Binder Mutations on a Nitroreductase Surface

Target, a nitroreductase from Actinomycetes: MTEFNHRVITEFRANNGRAGAWGTHLVLIHHRGVRSNTARINPAMSLREGDAWLVVGSAMGAPRDPAWVVNLRAHPDIDIEAVVGGHLATIPVRATELTGDQRDTAFGRFVKIALAFASYQAKAGRTLPVIRFDPATS

Starting binder, a minibinder of 92 residues: MKPRVQPVEGGALTVLSNGWLVVAKKIEDGYIVGVQPYFYNPNGDDDYPEAPIPSRTVPKEKVDALLEALKEILSEDELDAVKEMFELLKAQ

Predicted structure:
């Protein structure tokens, strides 16, 4: 885990899902390796869409999708840590990848919050995936 | 050596000598400025930062004060690159 990601996770958990300049625009993604099923956690900037959350698999503009996106395609029923009703909670969700106009509209929202996403898209040479997390019905 | 300033869609960016990415875009009464403190993952283990810092609005009348404050932190070459970024955006 990178130093940056470790610090984001620590601040997020210590501050009831709020972390400095990010405010509540964060989730922690609990994902599992495709074959190994090894549990891993990655923080990501998030936006709300109704009862769902959106995230971007930017890999900072690297030419390949990040491992956590690949893992979510294989294992889409996962937990996230997110703020619900003003409180940090662990929430079971199902991940789906947005496509077409839905993806483009959602990505535009991320660019408005963090201009870095435009730079990542310009560098990547691929369409950066946008993932939606819908709460699982119990 | 002065960091290269690169135009991007609707904006400009530069990578400072300390590895920070600075990106900016012109808006009606100023600029949106974004900073990413880490651009490189040397591990190759695919554990990228996926939570960039949210961008900040800088009013056009505050740009000179921002540049003056940055003299305390940036080298002369880095400051020149940031100035060039704002000159490119201003001309749009």
């Amino acid at each position: 885990m990178t130093e940056f990601n470790h610090r984001v996770i620590t601040e997020f958990r210590a501050n009831n899902g709020r972390a400095g300049a990010w405010g509540t625009h964060l989730v922690l993604i609990h994902h599992r390796g495709v074959r190994s099923n090894t549990a891993r956690i990655n923080p990501a900037m998030s936006l709300r869409e109704g009862d769902a959350w959106l995230v971007v698999g930017s890999a900072m503009g690297a030419p390949r999708d990040p491992a956590w996106v690949v893992n979510l395609r294989a294992h889409p029923d996962i937990d996230i840590e997110a703020v619900v009703g003003g409180h940090l909670a662990t929430i079971p969700v199902r991940a789906t990848e947005l496509t077409g106009d839905q993806r483009d509209t959602a990505f535009g929202r991320f660019v408005k919050i963090a201009l870095a996403f435009a730079s990542y898209q310009a560098k990547a040479g691929r369409t950066l995936p946008v993932i939606r997390f819908d709460p699982a019905t119990s | 050596m002065k960091p290269r300033v690169q135009p991007v869609e609707g904006g400009a960016l530069t990578v400072l000598s300390n590895g920070w990415l600075v990106v900016a875009k012109k808006i009606e009464d100023g600029y949106i400025v974004g900073v990413q403190p880490y651009f490189y993952n040397p591990n190759g283990d695919d554990d990228y930062p996926e939570a960039p810092i949210p961008s900040r609005t800088v009013p056009k009348e505050k740009v000179d004060a921002l540049l003056e404050a940055l003299k305390e932190i940036l080298s002369e070459d880095e400051l020149d690159a940031v100035k060039e970024m704002f000159e490119l955006l201003k001309a749009q």

Nitroreductases are enzymes that reduce nitro groups. The site on this one combines greasy residues (Phe4, Trp22, Met45, Met60, Leu115, Phe117) with polar or charged ones (Asn5, Arg40, Ser58, Lys123). The starting binder meets it mainly through a long loop, residues 39 to 55, helped by neighboring strands. Every structure and outcome here is computed, not measured, so a real experiment might rank these binders differently. Each variant is compared with the running best, which at first is the starting binder.

1. Problem: The binder's Leu21 lies on a strand and only grazes the target's Ser119; Tyr40, in the loop, has no steady contact; Ala51, also in the loop, touches Trp22 and Ala44, and its backbone hydrogen-bonds to Trp22. Do Leu21Lys, Tyr40Glu and Ala51Glu together reduce the binder's predicted affinity for the target? Solution: Yes, the model has them reducing it by a large margin, and the running best stands. None of the new side chains is placed reliably. One plausible reason is that a charged Glu51 suits the greasy surroundings of Trp22 and Ala44 poorly, but the three mutations are not separated.

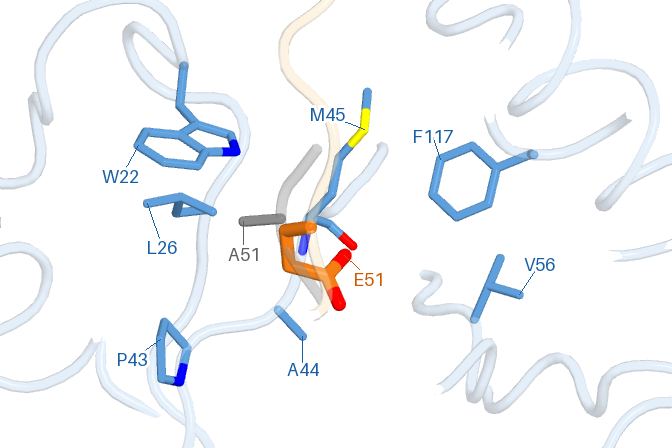
Close-up of Ala51Glu, with the old side chain gray, the new one orange and target residues, including Trp22, Ala44 and Met45, blue. Only one of the repeated predictions is pictured each time, with dashes for its possible hydrogen bonds; the discussion ignores those that don't recur across predictions.

2. Problem: In the binder's loop, Phe39 rests against Met60. Glu50 bonds to Met45 through its backbone and to Ser58, Ala59 and Trp68 through its side chain. Pro52 touches Ala114, Ala116, Phe117 and Tyr120. In which direction do Phe39Gln, Glu50Thr and Pro52Trp together push predicted binding? Solution: Downward, and far; the running best is unchanged. The modelled positions of all three new residues are uncertain. Gln39 replaces a greasy aromatic ring with a polar chain beside Met60, which may contribute, though the share of each mutation is unknown.

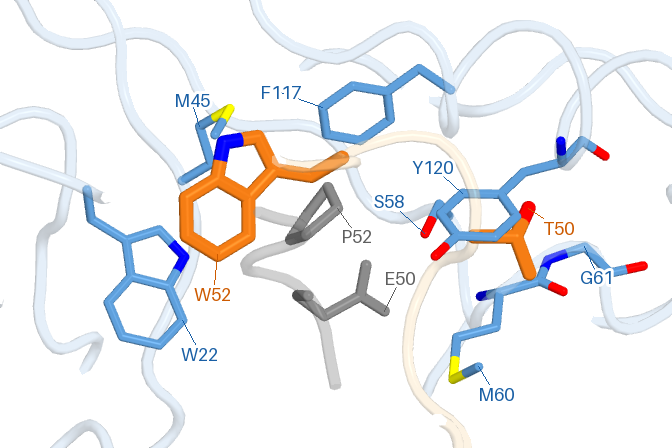
Close-up of Glu50Thr and Pro52Trp, laid onto the earlier design's pose, with target residues including Trp22, Ser58, Phe117 and Tyr120.

3. Problem: Val23, on a binder strand, sits against the target's Leu115. Is predicted binding to the target diminished in the Val23Ala variant? Solution: Yes, it is expected to be diminished, plainly though not drastically, so Val23 stays. Alanine is smaller and probably offers Leu115 less greasy surface, although the model does not settle its exact position.

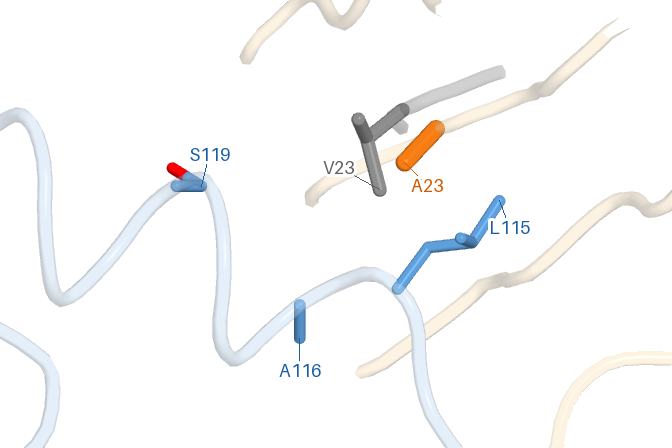
Close-up of Val23Ala with the target's Leu115, Ala116 and Ser119.

4. Problem: Phe39Arg, Pro52Ser and Pro54His all fall in the binder's loop. Phe39 meets Met60, Pro52 meets Ala114, Ala116, Phe117 and Tyr120, and Pro54 meets Ala21, Trp22, Met45 and Ile113. Weaker or stronger, by prediction: the binder with all three? Solution: Much weaker, and the running best holds. No dependable placement emerges for the new side chains. Each mutation puts a polar or charged group where a greasy one faced mostly greasy neighbors, a likely cost, but the variant cannot say which matters most.

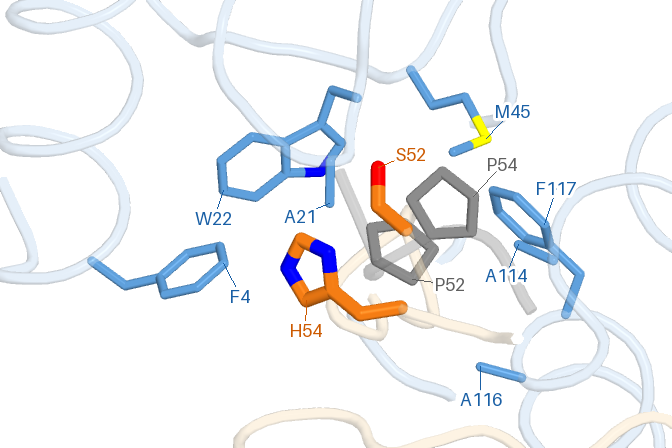
Close-up of Pro52Ser and Pro54His, laid onto the earlier design's pose, with target residues including Trp22, Met45, Ala116 and Phe117.

5. Problem: Glu50 in the binder's loop touches Ala44, Gly57, Ser58 and Trp68, and its side chain hydrogen-bonds to the backbone of Ser58 and Ala59 and to the side chains of Ser58 and Trp68. Does Glu50Tyr sacrifice predicted binding strength? Solution: Yes, a great deal is sacrificed in the model, and Glu50 is kept. Here the mutation stands alone. A bulky aromatic ring probably cannot replace so many polar contacts, and its own placement is unclear.

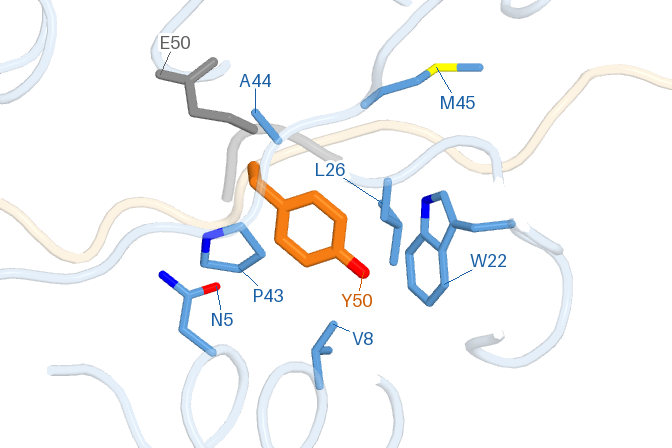
Close-up of Glu50Tyr with target residues including Asn5, Trp22, Ala44 and Met45.

6. Problem: Phe39 leans on Met60. Asp47 hydrogen-bonds to Thr2, Asn5 and Asn42 of the target. Ala51 touches Trp22 and Ala44. State how the combined Phe39Leu, Asp47Thr and Ala51Ser substitutions alter the predicted interaction between the binder and the target. Solution: The interaction is strongly diminished by prediction, and none of the three is carried forward. The model gives no firm position for any of them. Threonine lacks aspartate's charge, which may weaken the polar contacts at 47, but the loss cannot be assigned to one position.

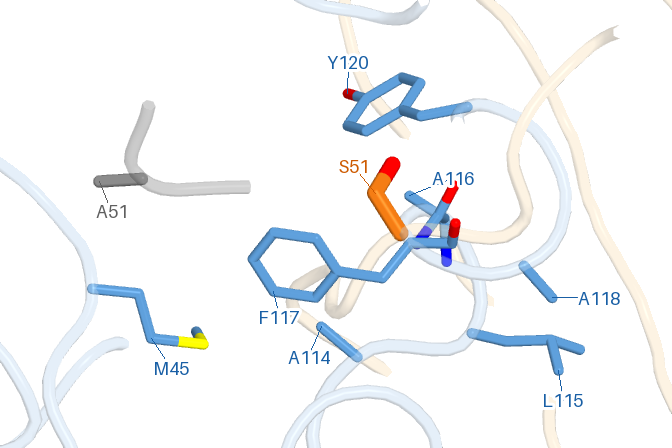
Close-up of Ala51Ser, laid onto the earlier design's pose, with target residues including Met45, Leu115, Phe117 and Tyr120.

7. Problem: Phe39 of the binder's loop touches the target's Met60. Does Phe39His, made alone, reduce the binder's predicted affinity for the target? Solution: Yes, it is predicted to reduce it, by a plain margin, and Phe39 remains. Histidine is aromatic but more polar, so it is probably a poorer partner for Met60. Its modelled position is not trustworthy enough to say more.

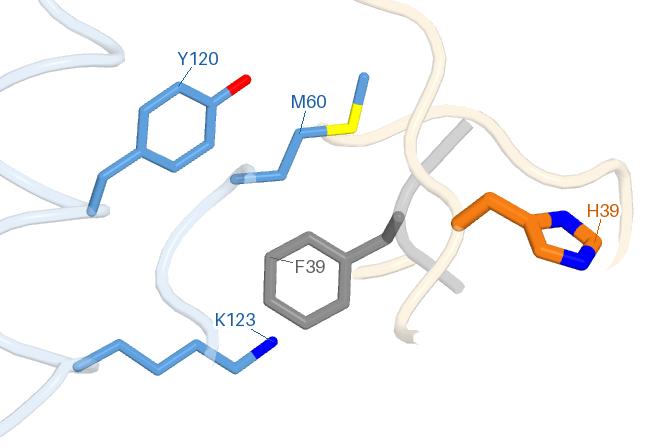
Close-up of Phe39His with the target's Met60, Tyr120 and Lys123.

8. Problem: Three loop residues change at once: Pro49Leu, Ala51Tyr and Ile53Asn. Pro49 touches Phe4 and Met60, Ala51 touches Trp22 and Ala44, and Ile53 touches Trp22. In which direction do they push predicted binding? Solution: Upward, clearly, and this variant becomes the running best. Leu49 keeps both of its partners, while Asn53 now merely brushes Trp22 and Ala114. Tyr51 changes most: it reaches Asn5, Val8, Trp22, Leu26, Pro43, Ala44 and Met45, and its side chain hydrogen-bonds to Asn5 and to the backbone of Phe4 and Asn5. A large aromatic residue with a hydroxyl plausibly suits this mixed surface, but the variant does not isolate it.

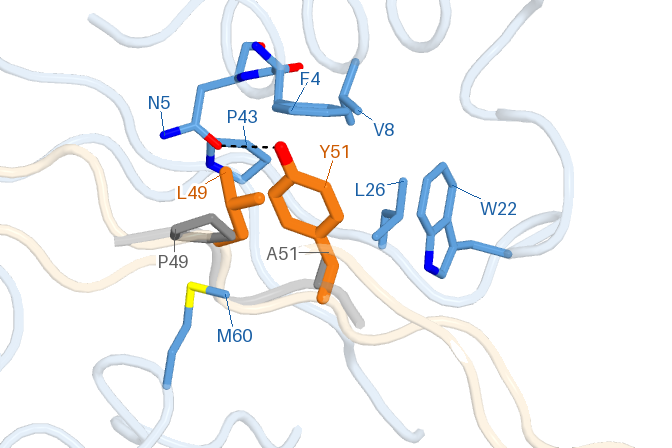
Close-up of Ala51Tyr and Pro49Leu with target residues including Phe4, Asn5, Trp22, Pro43 and Met60.

9. Problem: Tyr38Trp, Tyr48His and Tyr51Trp alter three loop tyrosines. Tyr38 contacts and hydrogen-bonds to Lys123; Tyr48 touches Ala59, Met60, Ala62 and Pro66; Tyr51 has the wide set of contacts just described. Is predicted binding to the target diminished in this variant? Solution: Yes, heavily diminished in the model, and all three tyrosines stay. Tryptophan is larger and lacks tyrosine's hydroxyl, which may cost hydrogen bonds at 38 and 51. The new side chains are not reliably placed, and the mutations are not separated.

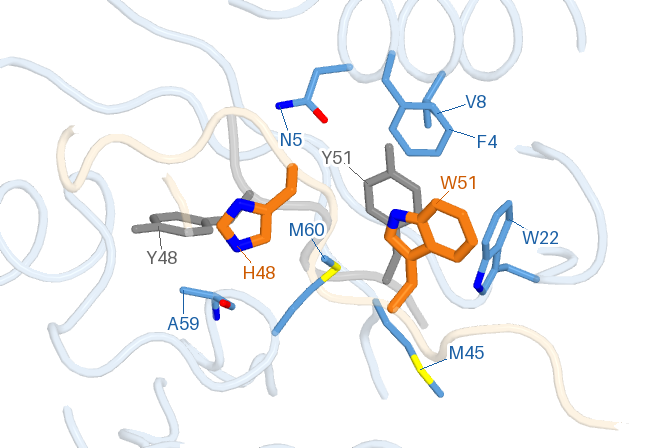
Close-up of Tyr51Trp and Tyr48His with target residues including Asn5, Trp22, Met45, Ala59 and Met60.

10. Problem: Asn53, in the binder's loop, makes only slight contact with Trp22 and Ala114. Weaker or stronger, by prediction: the binder with Asn53Asp? Solution: Far weaker, and Asn53 is retained. Asp53 makes the same slight contacts. Elsewhere, Asp46 loses Ala67, Asp47 loses Met1 and Tyr48 loses Pro66. The added negative charge may be unwelcome beside these greasy residues, but the contacts do not fully explain so large a drop.

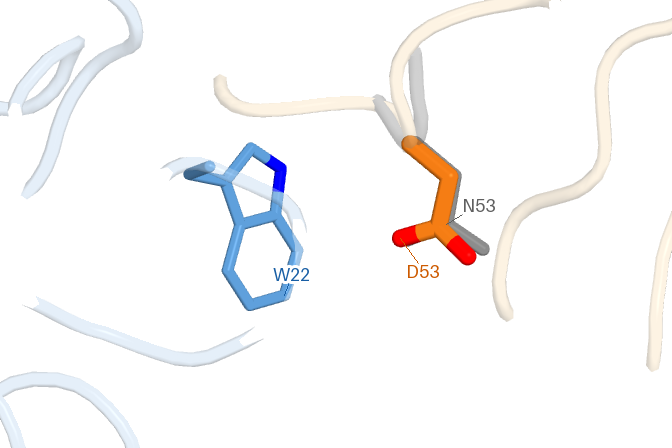
Close-up of Asn53Asp with the target's Trp22.

11. Problem: Tyr48, in the loop, touches Ala59, Met60, Ala62 and Pro66, and its backbone hydrogen-bonds to Asn5. Does Tyr48Asn sacrifice predicted binding strength? Solution: No, strength plainly improves in the model, and Asn48 joins the running best. It gives up Ala62, Pro66 and the bond to Asn5, but keeps Ala59 and Met60, and its side chain now hydrogen-bonds to the backbone of Ala59. Nearby, Tyr38 gains Met60 and Tyr120 and Tyr40 gains Met60, while Phe39 loses Met60 and Asp47 loses its contacts with Met1 and the Thr2 backbone. A smaller, polar side chain seems to suit this spot.

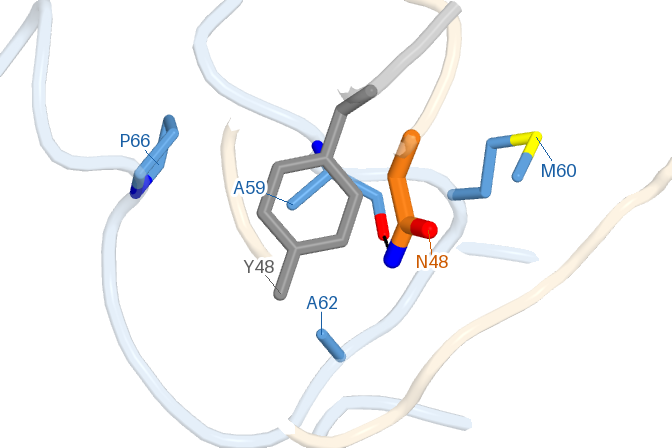
Close-up of Tyr48Asn with the target's Ala59, Met60, Ala62 and Pro66.

12. Problem: Glu50 still holds its network with Met45, Ser58, Ala59 and Trp68. State how Glu50Asp alters the predicted interaction between the binder and the target. Solution: The interaction is greatly diminished by prediction, so Glu50 stays. The shorter Asp50 keeps its bonds to Met45, the Ser58 and Ala59 backbone and Trp68, but loses contact with Gly57 and its bond to the Ser58 side chain. Asn48 and Tyr51 each lose a hydrogen bond to the target's backbone, and Tyr38 loses Tyr120. Those losses fit the direction, but do not clearly account for its size.

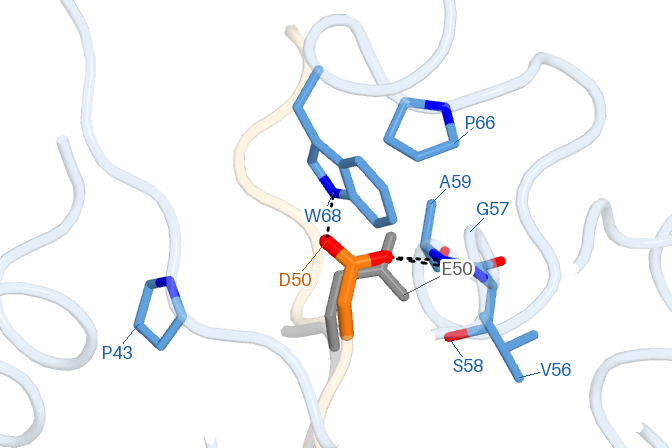
Close-up of Glu50Asp with target residues including Pro43, Gly57, Ser58, Ala59 and Trp68.

13. Problem: Val8, on the binder's first strand, has no steady contact with the target. Does Val8Phe reduce the binder's predicted affinity for the target? Solution: No, it is predicted to raise it, by a plain margin, and Phe8 is carried forward. The new ring touches Ala118, Ser119 and Ala122. Asp46 gains a backbone hydrogen bond to Asn42, while Tyr38 loses Tyr120 and Pro54 loses Ile113. The larger greasy side chain probably helps by covering surface that valine left unused.

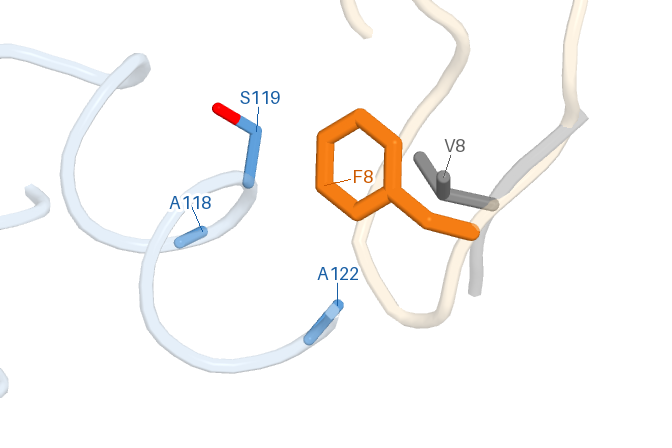
Close-up of Val8Phe with the target's Ala118, Ser119 and Ala122.

14. Problem: Pro37, on a binder strand, sits against the target's Phe4. In which direction does Pro37His push predicted binding? Solution: Downward, by a large step, and Pro37 stays. Histidine is more polar and may be a worse neighbor for Phe4. The model leaves its position open, so the size of the effect is not explained.

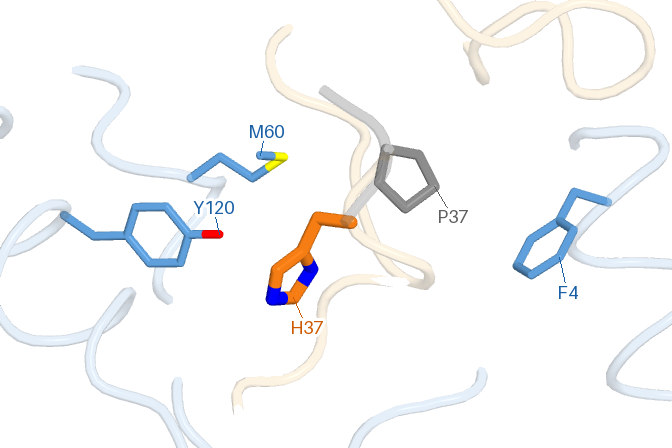
Close-up of Pro37His with the target's Phe4, Met60 and Tyr120.

15. Problem: Val23 touches Leu115 and Ala116, its strand neighbor Ala24 barely reaches Leu115, and loop residue Asn53 brushes Trp22 and Ala114. Is predicted binding to the target diminished in the variant with Val23Ile, Ala24Leu and Asn53Lys? Solution: Yes, severely diminished by prediction, and the running best is kept. No new side chain has a reliable position. Both strand residues become larger, which may crowd the area around Leu115, while Lys53 brings in a charge; the variant cannot apportion the loss.

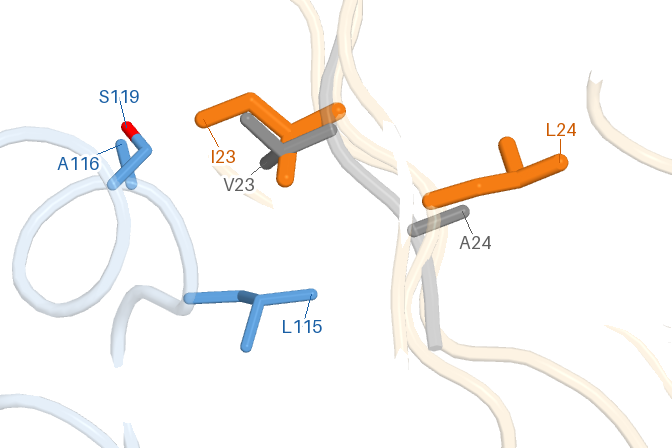
Close-up of Val23Ile and Ala24Leu, laid onto the earlier design's pose, with the target's Leu115, Ala116 and Ser119.

16. Problem: Gln6 and Thr14, on binder strands, have no steady contact with the target, while Glu50 holds its loop network. Weaker or stronger, by prediction: the binder with Gln6Glu, Thr14Glu and Glu50Asn? Solution: Stronger, by a plain margin, and all three are carried forward. Glu6 still has no steady contact. Glu14 hydrogen-bonds to Ser119 and forms a salt bridge with Lys123, a sensible pairing of opposite charges. Asn50 keeps Ala44, Trp68 and its bonds to the backbone of Met45, Ser58 and Ala59, but drops its side-chain bonds to Ser58 and Trp68. Glu14 offers the clearest gain, yet the credit remains shared.

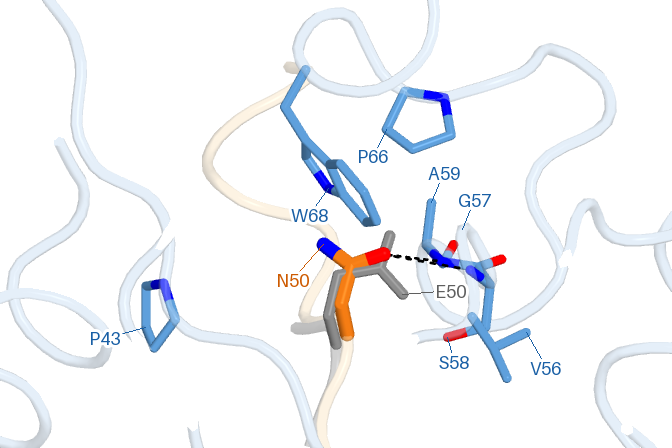
Close-up of Glu50Asn with target residues including Pro43, Gly57, Ser58, Ala59 and Trp68.

The last variant is the overall best, and it is predicted to bind far better than the starting binder. It carries Gln6Glu, Val8Phe, Thr14Glu, Tyr48Asn, Pro49Leu, Glu50Asn, Ala51Tyr and Ile53Asn.

Final binder: MKPRVEPFEGGALEVLSNGWLVVAKKIEDGYIVGVQPYFYNPNGDDDNLNYPNPSRTVPKEKVDALLEALKEILSEDELDAVKEMFELLKAQ

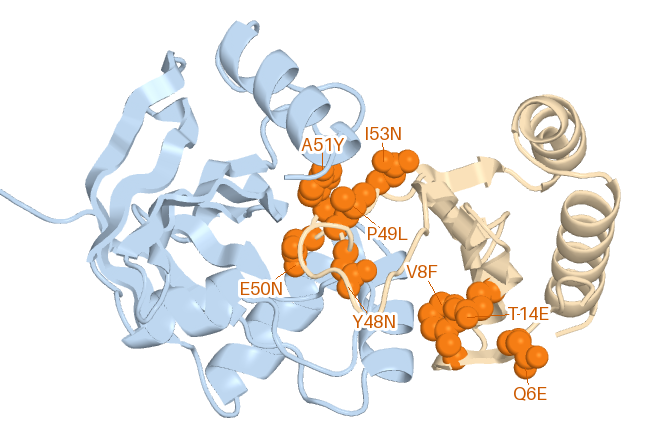
The whole final complex, with the target pale blue, the binder pale orange and the side chains that differ from the start shown as orange spheres.

What this target wants from a binder

The predictions favor a loop that mixes greasy and polar side chains, supported by strands that cover Leu115 and its neighbors. At 51, tyrosine looks best suited to the surface around Asn5, Trp22 and Pro43; glutamate, serine and tryptophan all appear in losing variants, though never alone. Position 39 favors phenylalanine: histidine alone is worse, and glutamine, arginine and leucine fall in losing combinations. Prolines at 37, 52 and 54 are best left in place, with the evidence firm only for 37, where histidine was tested alone.

On the strands, phenylalanine at 8 is favored on its own merits. Valine at 23 beats alanine, and isoleucine has only a losing combination against it. Glutamate at 14 is a promising partner for Lys123, though untested alone.

Small polar residues have their places too. Asparagine at 48 is favored over tyrosine in a direct test. Position 50 is delicate: tyrosine and aspartate each fail alone, while asparagine succeeds only in company, so the safest lesson is to preserve the bonds to Met45, Ser58 and Ala59 without assuming that they suffice. At 53, avoid charge: aspartate fails alone, and lysine fails in a combination. Aspartate at 47 also seems worth keeping, on weaker evidence, since its threonine replacement was tested only alongside other mutations.